A methionine sits in a loop of the target, between a tyrosine and a valine, with acidic residues on either side. The target is a DUF7683 domain-containing protein from Bacteroidota, possibly shown as just one domain, and the binder is a 124-residue nanobody. All structures and outcomes here come from computation, not experiment.

Target sequence: METEVQRLISWFDKETDSLISEYNIEVLISLDELKTIFDPYPDDPLMYMVYDISPEIGVSLNKYFPFSFDFEKYSYQLDCFTAGT

Starting nanobody: QVQLVESGGSLVQPGGSLRLSCAASGRTIYNYGMGWFRQAPGKEREFVAAISRGRGRTNYADSAKGRFTLSRDNTKNTVYLQMNSLKPDDTAVYYCAAFRPGSRYLTLEDVEYWGQGTQVTVSS

The two are predicted to dock like this:
């Protein structure tokens, strides 16, 4: 049984490196769809690790859900946390 | 598999500075929360500082705030702990830690890999 997880986009201010916010995308895009976009590391088949979001990846994600990227101001990553508070 | 090797522990006078290094191998540390813990003789291992994975956000124990700085160099796959204004109470073995991926809180119970430790001694 796979561990329950929540997948999200996190973004950081490029000048301060401070976390700005998170956006939970678990119900917006499937793992299989994420795999086609990110090409997971060979030893991370369930995409539990962190993946940087490039502008090209941002365009691909926007095919599945709306999201306003501003790559001039922010760095973006796909993150995955185990379920819980 | 991740291996962590600490270095930089030494004998220093109170008020002195040291920089600890933790070289990682096996995998890039970008995907791991990384941190430092310390253990004095007869005491429990205690949290010092951690940085979350990816871009990362640092957190410090109250005893470290304002004196210690954790940093990460992804190109060298290494984390550092710059320790300034050292006090005798800082005497301990310092351990580098890598946290399980997906751990949000970066606590002792979330550590997946430990280094062997490096001794820091602050003696008047």
């Amino acid at each position: 049984m796979e561990t329950e997880v929540q997948r999200l986009i996190s973004w950081f201010d490029k000048e301060t490196d401070s976390l700005i916010s998170e956006y939970n995308i678990e119900v917006l895009i499937s793992l299989d769809e994420l795999k086609t976009i990110f090409d997971p590391y060979p030893d991370d088949p369930l995409m539990y690790m962190v993946y940087d979001i490039s502008p090209e990846i941002g365009v691909s994600l926007n095919k599945y859900f709306p999201f306003s990227f501003d790559f001039e101001k922010y760095s973006y990553q796909l993150d995955c946390f185990t379920a819980g508070t | 598999q991740v291996q962590l090797v600490e270095s930089g522990g030494s004998l220093v006078q109170p008020g002195g500075s040291l920089r600890l290094s933790c070289a990682a191998s096996g995998r890039t540390i970008y995907n791991y929360g990384m941190g430092w813990f310390r253990q004095a003789p007869g005491k429990e291992r205690e949290f010092v500082a951690a940085i979350s994975r990816g871009r990362g956000r640092t957190n410090y124990a109250d005893s470290a705030k304002g004196r210690f700085t954790l940093s990460r160099d992804n190109t060298k796959n290494t984390v550092y702990l710059q320790m300034n204004s050292l006090k005798p109470d800082d005497t301990a073995v310092y351990y580098c830690a890598a946290f399980r991926p997906g751990s949000r809180y970066l606590t002792l119970e979330d550590v997946e890999y430990w280094g062997q430790g490096t001794q820091v001694t602050v003696s008047s």

Numbering runs sequentially along each chain, not by an antibody scheme. Each round tests one nanobody substitution against the parent sequence, meaning the best design so far.

Round 1. What does R53G do in CDR2?

Result: A predicted gain, and the variant becomes the parent sequence. Arg53 forms a salt bridge with the target's Asp79, touches Met49 and hydrogen-bonds to the backbone of Tyr48 and Cys80. Gly53 trades all this for a backbone hydrogen bond to target Gln77. The binder's Asn31, Arg57 and Pro101 gain contacts with target Tyr41, Leu19 and Tyr48 respectively, while its Tyr30 leaves target Val50. Removing the bulky arginine may let the loops settle more comfortably.

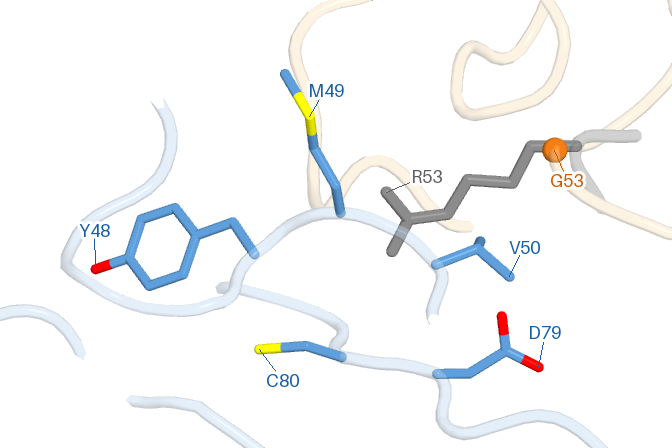
R53G near target Tyr48, Met49, Asp79 and Cys80, with the old side chain gray, the new one orange and target residues blue. Each close-up shows one of several predicted models, with close polar atoms joined by dashes; some don't hold up in repeat predictions, and the text doesn't count them.

Round 2. How does S103Q in CDR3 fare?

Result: The predicted effect is neutral, so the parent sequence stays. Ser103 only grazes the target's Phe81, whereas the longer glutamine hydrogen-bonds to target Thr82. An added hydrogen bond need not be a net benefit, since polar groups give up water to form it.

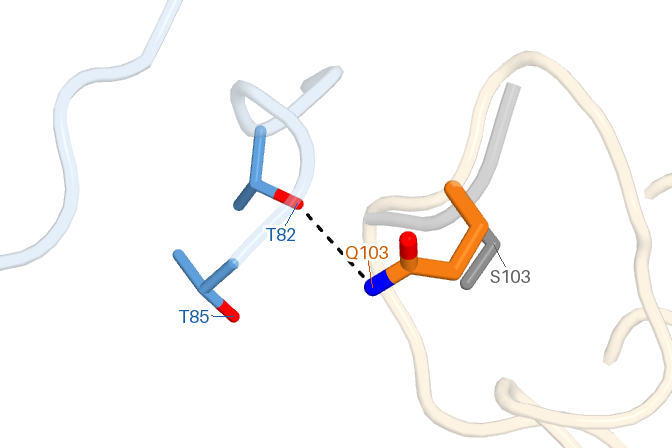
S103Q with target Thr82 and Thr85.

Round 3. What follows from N31Q in CDR1?

Result: Predicted binding is about the same, and Asn31 is retained. Asparagine hydrogen-bonds to the target's Tyr41 and the backbone of Val50, and rests against Tyr41 and Met49. Glutamine, one carbon longer, keeps the packing without the hydrogen bonds, which therefore seem dispensable in this parent sequence.

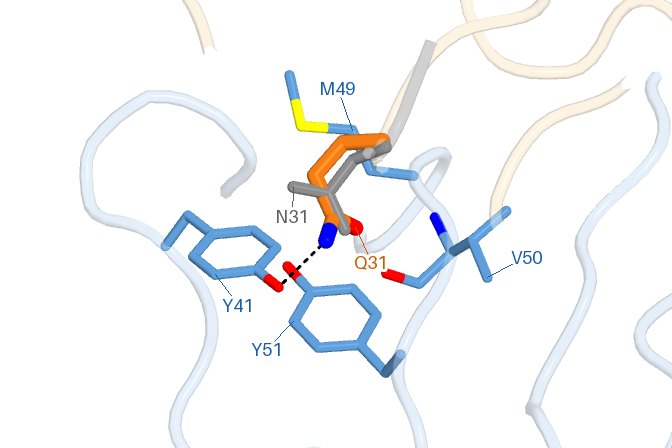
N31Q with target Tyr41, Met49 and Val50.

Round 4. What happens with D110S in CDR3?

Result: There is no appreciable predicted change, and the substitution is not kept. Asp110 merely brushes the target's Thr85, and the uncharged serine makes no lasting contact with the target.

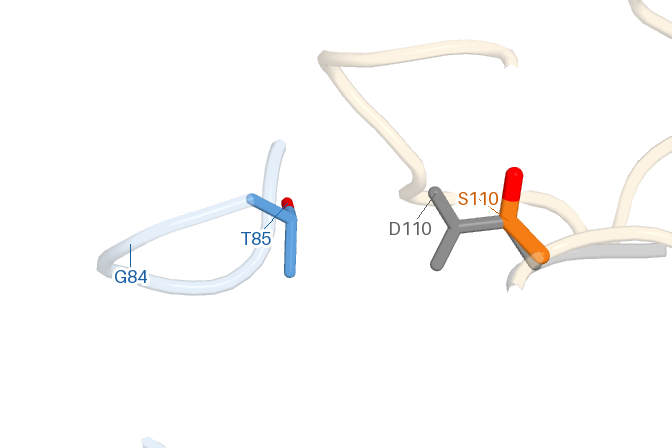
D110S with target Gly84 and Thr85.

Round 5. How does D110E compare at the same position?

Result: The predicted effect is again neutral, leaving Asp110 in place. Glutamate keeps the charge and adds reach, but does not replace the faint touch on target Thr85 with any steady contact. Position 110 appears peripheral to the interface.

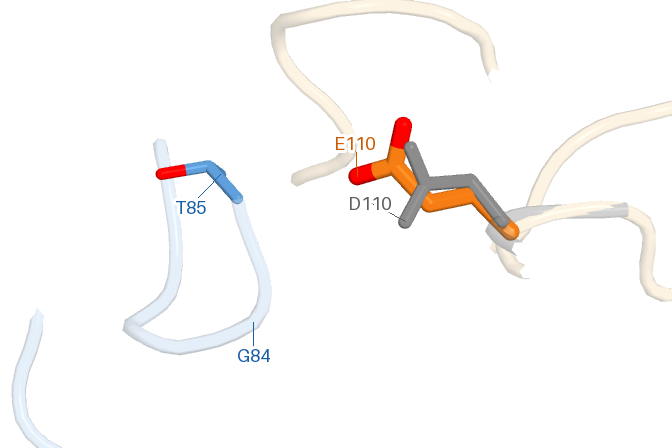
D110E with target Gly84 and Thr85.

Round 6. What does R104F do in CDR3?

Result: The variant is expected to be a weaker binder and is dropped. Arg104 pairs its charge with the target's Glu22 while lying against Phe81. Phenylalanine preserves the Phe81 contact but cannot form the salt bridge, and the binder's Gly102 also loses a backbone hydrogen bond to target Thr82. Nonpolar contact alone seems insufficient here.

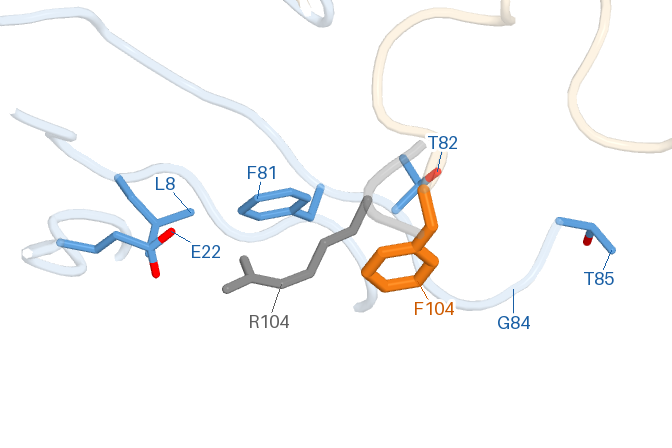
R104F with target Leu8, Glu22, Phe81 and Thr82.

Round 7. What comes of G56K in CDR2?

Result: A large predicted loss, so Gly56 stays. The glycine sits at the fringe of the target's Phe12 and Asp17. Lysine might seem a natural partner for that aspartate, but the variant yields no reliable model of the complex. The loop may depend on glycine's small size or backbone freedom.

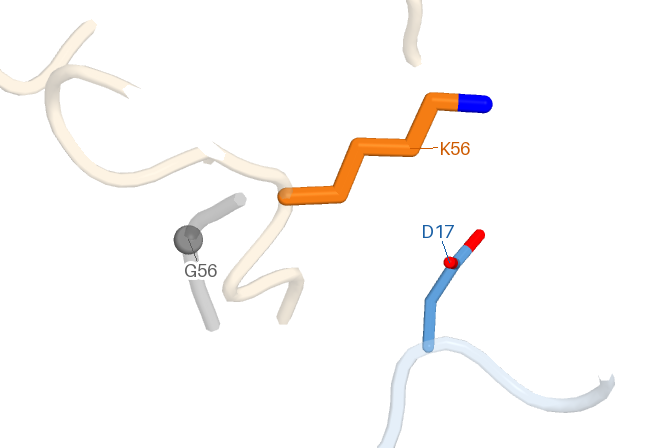
G56K with target Asp17.

Round 8. How does G54K, in the same loop, fare?

Result: It is predicted to diminish binding sharply and is discarded. Gly54 makes only glancing contact with the target's Val50 and Gln77. With lysine there, the nanobody cannot be placed with confidence, so the cause is uncertain; there may be no room for a side chain.

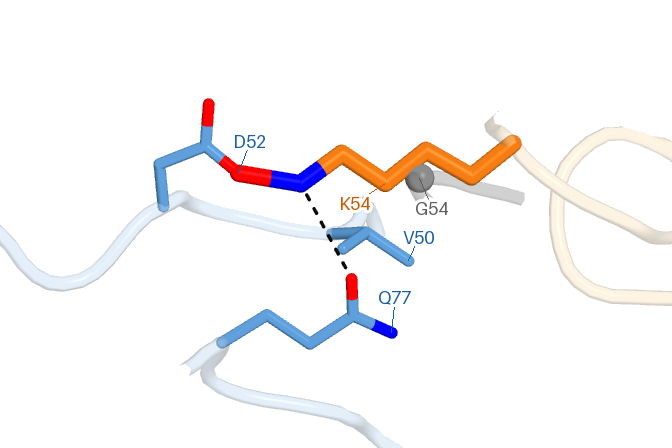
G54K with target Val50, Asp52 and Gln77.

Round 9. What is the effect of R57I in CDR2?

Result: The predicted effect is positive, and Ile57 enters the parent sequence. Both arginine and isoleucine rest against the target's Leu19, so the contacts alone do not explain the gain. A compact hydrocarbon plausibly suits leucine better than a flexible, charged side chain with no salt-bridge partner.

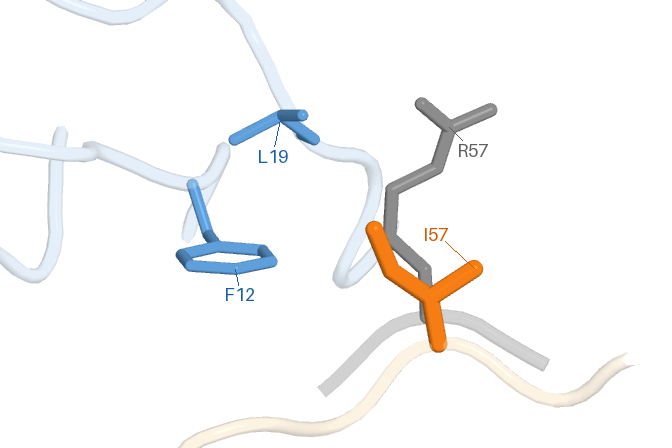
R57I with target Phe12 and Leu19.

Round 10. What happens with G102M in CDR3?

Result: This is predicted to boost binding greatly, and it is carried forward. Gly102 offers only backbone hydrogen bonds, to the target's Tyr48 and Thr82. Met102 pairs its backbone with target Cys80 and Thr82 and lays its side chain against Val50 and Phe81, probably covering a nonpolar patch that glycine leaves open.

The binder's Arg100 also gains a salt bridge to target Asp44, a hydrogen bond to the Asp43 backbone and contact with Tyr48. These gains evidently outweigh what goes: binder Asn31 loses its hydrogen bond to target Tyr41, and binder Arg55 and Pro101 stop packing against target Ser75 and Met49, respectively.

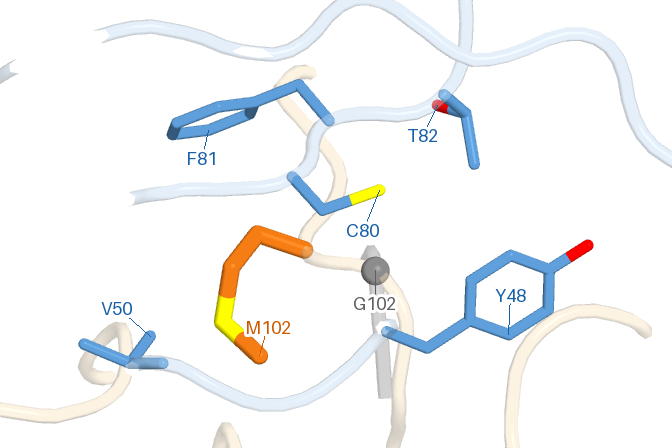
G102M with target Tyr48, Val50, Cys80, Phe81 and Thr82.

Round 11. What does N31L do in CDR1?

Result: The predicted effect is strongly negative, and Asn31 remains. Asparagine now touches the target's Met49 and hydrogen-bonds to the Val50 backbone through both its side chain and its main chain. Leucine contacts target Tyr41 and Met49 but loses those bonds. Binder Pro101 and Met102 pick up packing, while binder Tyr32 leaves Met49 and Arg100 loses its links to target Asp43 and Asp44. Since glutamine is tolerated in round 3 without the Val50 bond, the cost may reflect leucine's nonpolar, branched shape or the changed parent sequence.

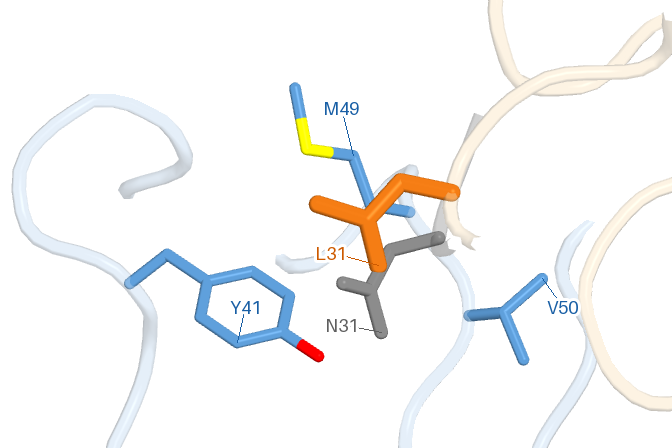
N31L with target Tyr41, Met49 and Val50.

Round 12. How does S103Q fare in the current parent sequence?

Result: The variant is expected to be a much weaker binder and is set aside. Ser103 skims the target's Phe81 and Thr82; glutamine hydrogen-bonds to Thr82 and presses against it. These contacts do not account for the drop. The same substitution is neutral in round 2, so the neighbouring Met102 may leave the loop less able to accommodate it.

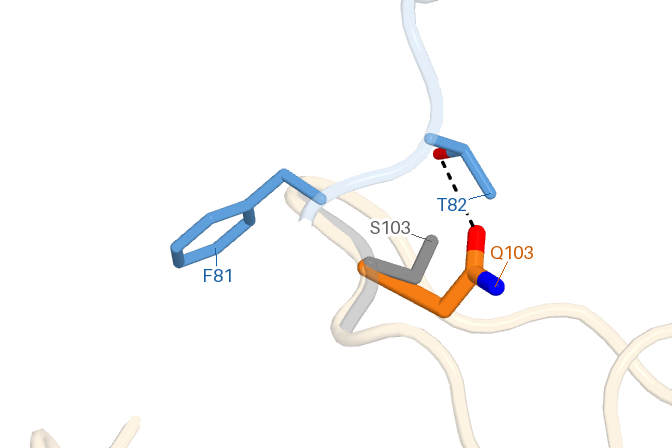
S103Q with target Phe81 and Thr82.

Round 13. What follows from R104L in CDR3?

Result: The predicted loss is large, and Arg104 is kept. Leucine gives up both the salt bridge to the target's Glu22 and the contact with Phe81, finding no stable partner. A regained hydrogen bond from binder Asn31 to target Tyr41 does not compensate. Together with round 6, this suggests that arginine's charge and reach matter.

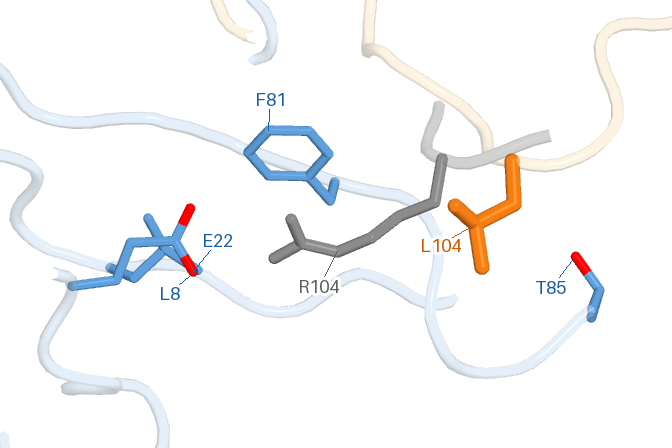
R104L with target Leu8, Glu22 and Phe81.

Round 14. What is the effect of G56M in CDR2?

Result: Predicted binding falls steeply, and the parent sequence stands. Gly56 lightly touches the target's Phe12 and Gln77, while methionine makes no steady contact. Binder Ile57 comes away from target Leu19, although binder Tyr105 gains contact with target Thr85. Charged and nonpolar replacements both fare badly, which points to a loop shape that needs glycine.

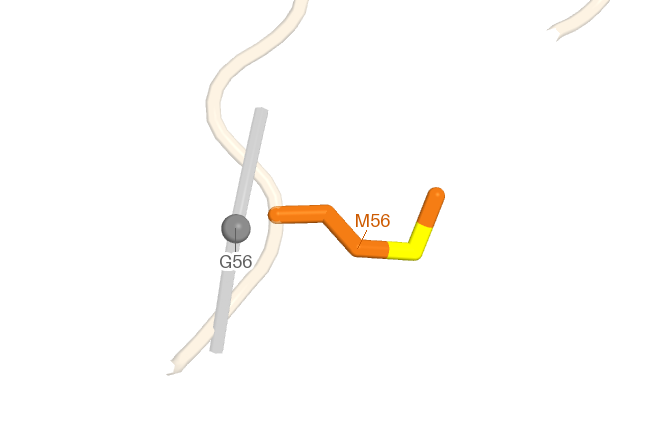
G56M, with no target residue close enough to be drawn.

Round 15. What happens with R55L in CDR2?

Result: A large predicted loss, and the substitution is not adopted. Arg55 lies against the target's Phe12, forms a salt bridge with Asp17, hydrogen-bonds to Ser75 and uses its backbone to bond to Gln77. Leucine keeps only the Phe12 and Gln77 contacts. New contacts from binder Asn31, Ile57 and Ser103 do not make up the difference, so arginine's charged tip is probably important.

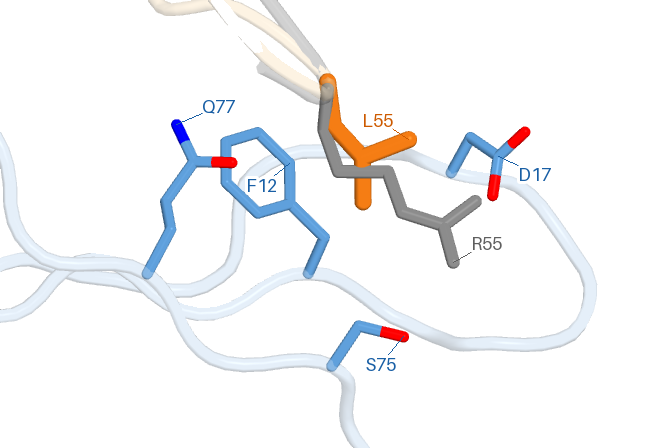
R55L with target Phe12, Asp17, Ser75 and Gln77.

Round 16. What comes of G54N in CDR2?

Result: The predicted effect is strongly negative, so Gly54 stays. In place of glycine's slight contact with the target's Val50 and Gln77, asparagine gives no dependable binding arrangement. It is smaller than lysine and often tolerated in turns, which strengthens the inference that this position has little room.

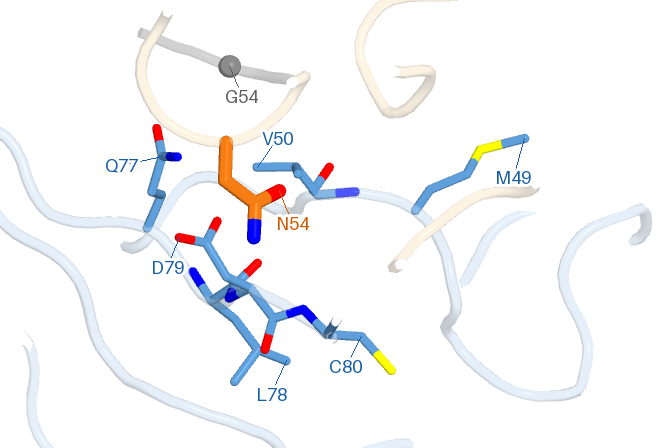
G54N laid onto the earlier design's pose, with target Val50, Gln77, Asp79 and Cys80.

Round 17. How does R55G in CDR2 fare?

Result: It is predicted to diminish binding severely, and Arg55 is retained. Glycine removes the side chain that engages the target's Phe12, Asp17 and Ser75, and no trustworthy complex emerges. As with leucine, the likely cost is the missing charged group, here joined by lost packing and perhaps an overly flexible run of glycines.

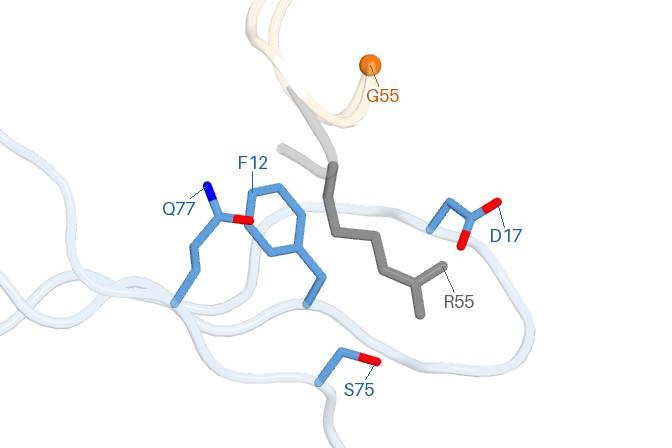
R55G laid onto the earlier design's pose, with target Phe12, Asp17, Ser75 and Gln77.

Round 18. What does R100Y do in CDR3?

Result: Predicted binding is essentially unchanged, and the parent sequence stays. Arg100 forms a salt bridge with the target's Asp44, hydrogen-bonds to the Asp43 backbone and contacts Tyr48 and Met49. Tyrosine keeps the Tyr48 and Met49 packing and both touches and hydrogen-bonds to Asp44. A large side chain with a hydrogen-bond donor seems sufficient, even without a charge.

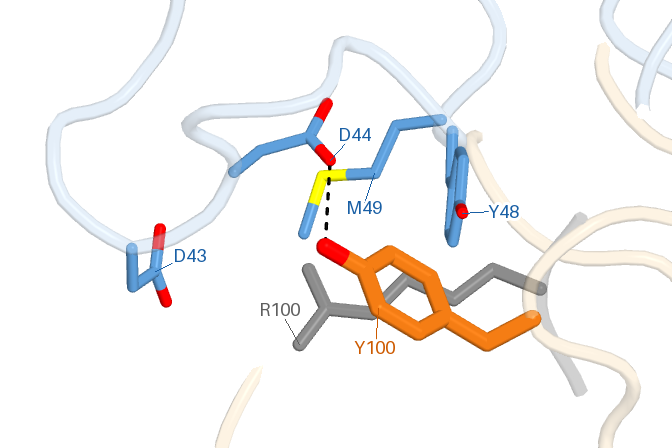
R100Y with target Asp43, Asp44, Tyr48 and Met49.

The best design is the one from round 10, carrying R53G, R57I and G102M. It is expected to be a much stronger binder than the starting nanobody, and its interface is modelled with confidence.

Final nanobody: QVQLVESGGSLVQPGGSLRLSCAASGRTIYNYGMGWFRQAPGKEREFVAAISGGRGITNYADSAKGRFTLSRDNTKNTVYLQMNSLKPDDTAVYYCAAFRPMSRYLTLEDVEYWGQGTQVTVSS

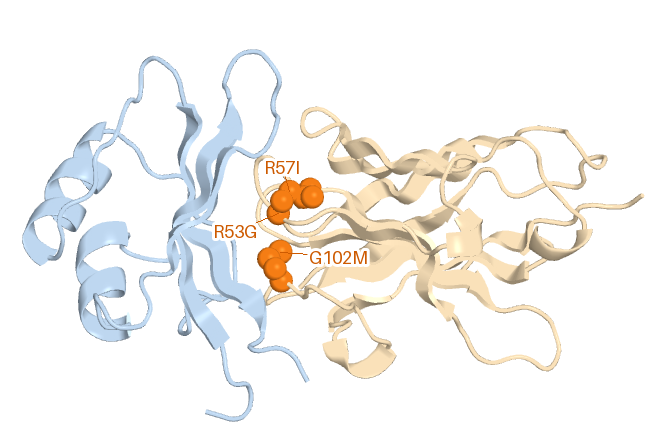
The whole final complex, with the target pale blue, the binder pale orange and the side chains that differ from the start as orange spheres.

For this target, the predictions favor nonpolar side chains against exposed nonpolar patches, combined with well-placed arginines. In CDR3, that means Met102 against the target's Val50 and Phe81, with its backbone bonded to Cys80 and Thr82, and Arg104 reaching target Glu22. Binder position 100 accepts arginine or tyrosine beside target Asp44, position 103 is safest as serine, and position 110 is indifferent to the changes tried.

In CDR2, the predictions favor Arg55 spanning target Phe12 and Asp17, Ile57 against target Leu19, and glycines at 53, 54 and 56. In CDR1, they support keeping Asn31 along the target's Val50 backbone. The modelled contacts of binder Arg27 with target Asp43, Tyr30 with Asp52, Tyr32 with Met49, and Pro101 with Val5, Tyr48 and Cys80 complete the interface but are untested by substitution.

The predictions argue against side chains at binder positions 54 and 56, uncharged replacements for Arg55 or Arg104, leucine at 31, and glutamine at 103 once Met102 is in place.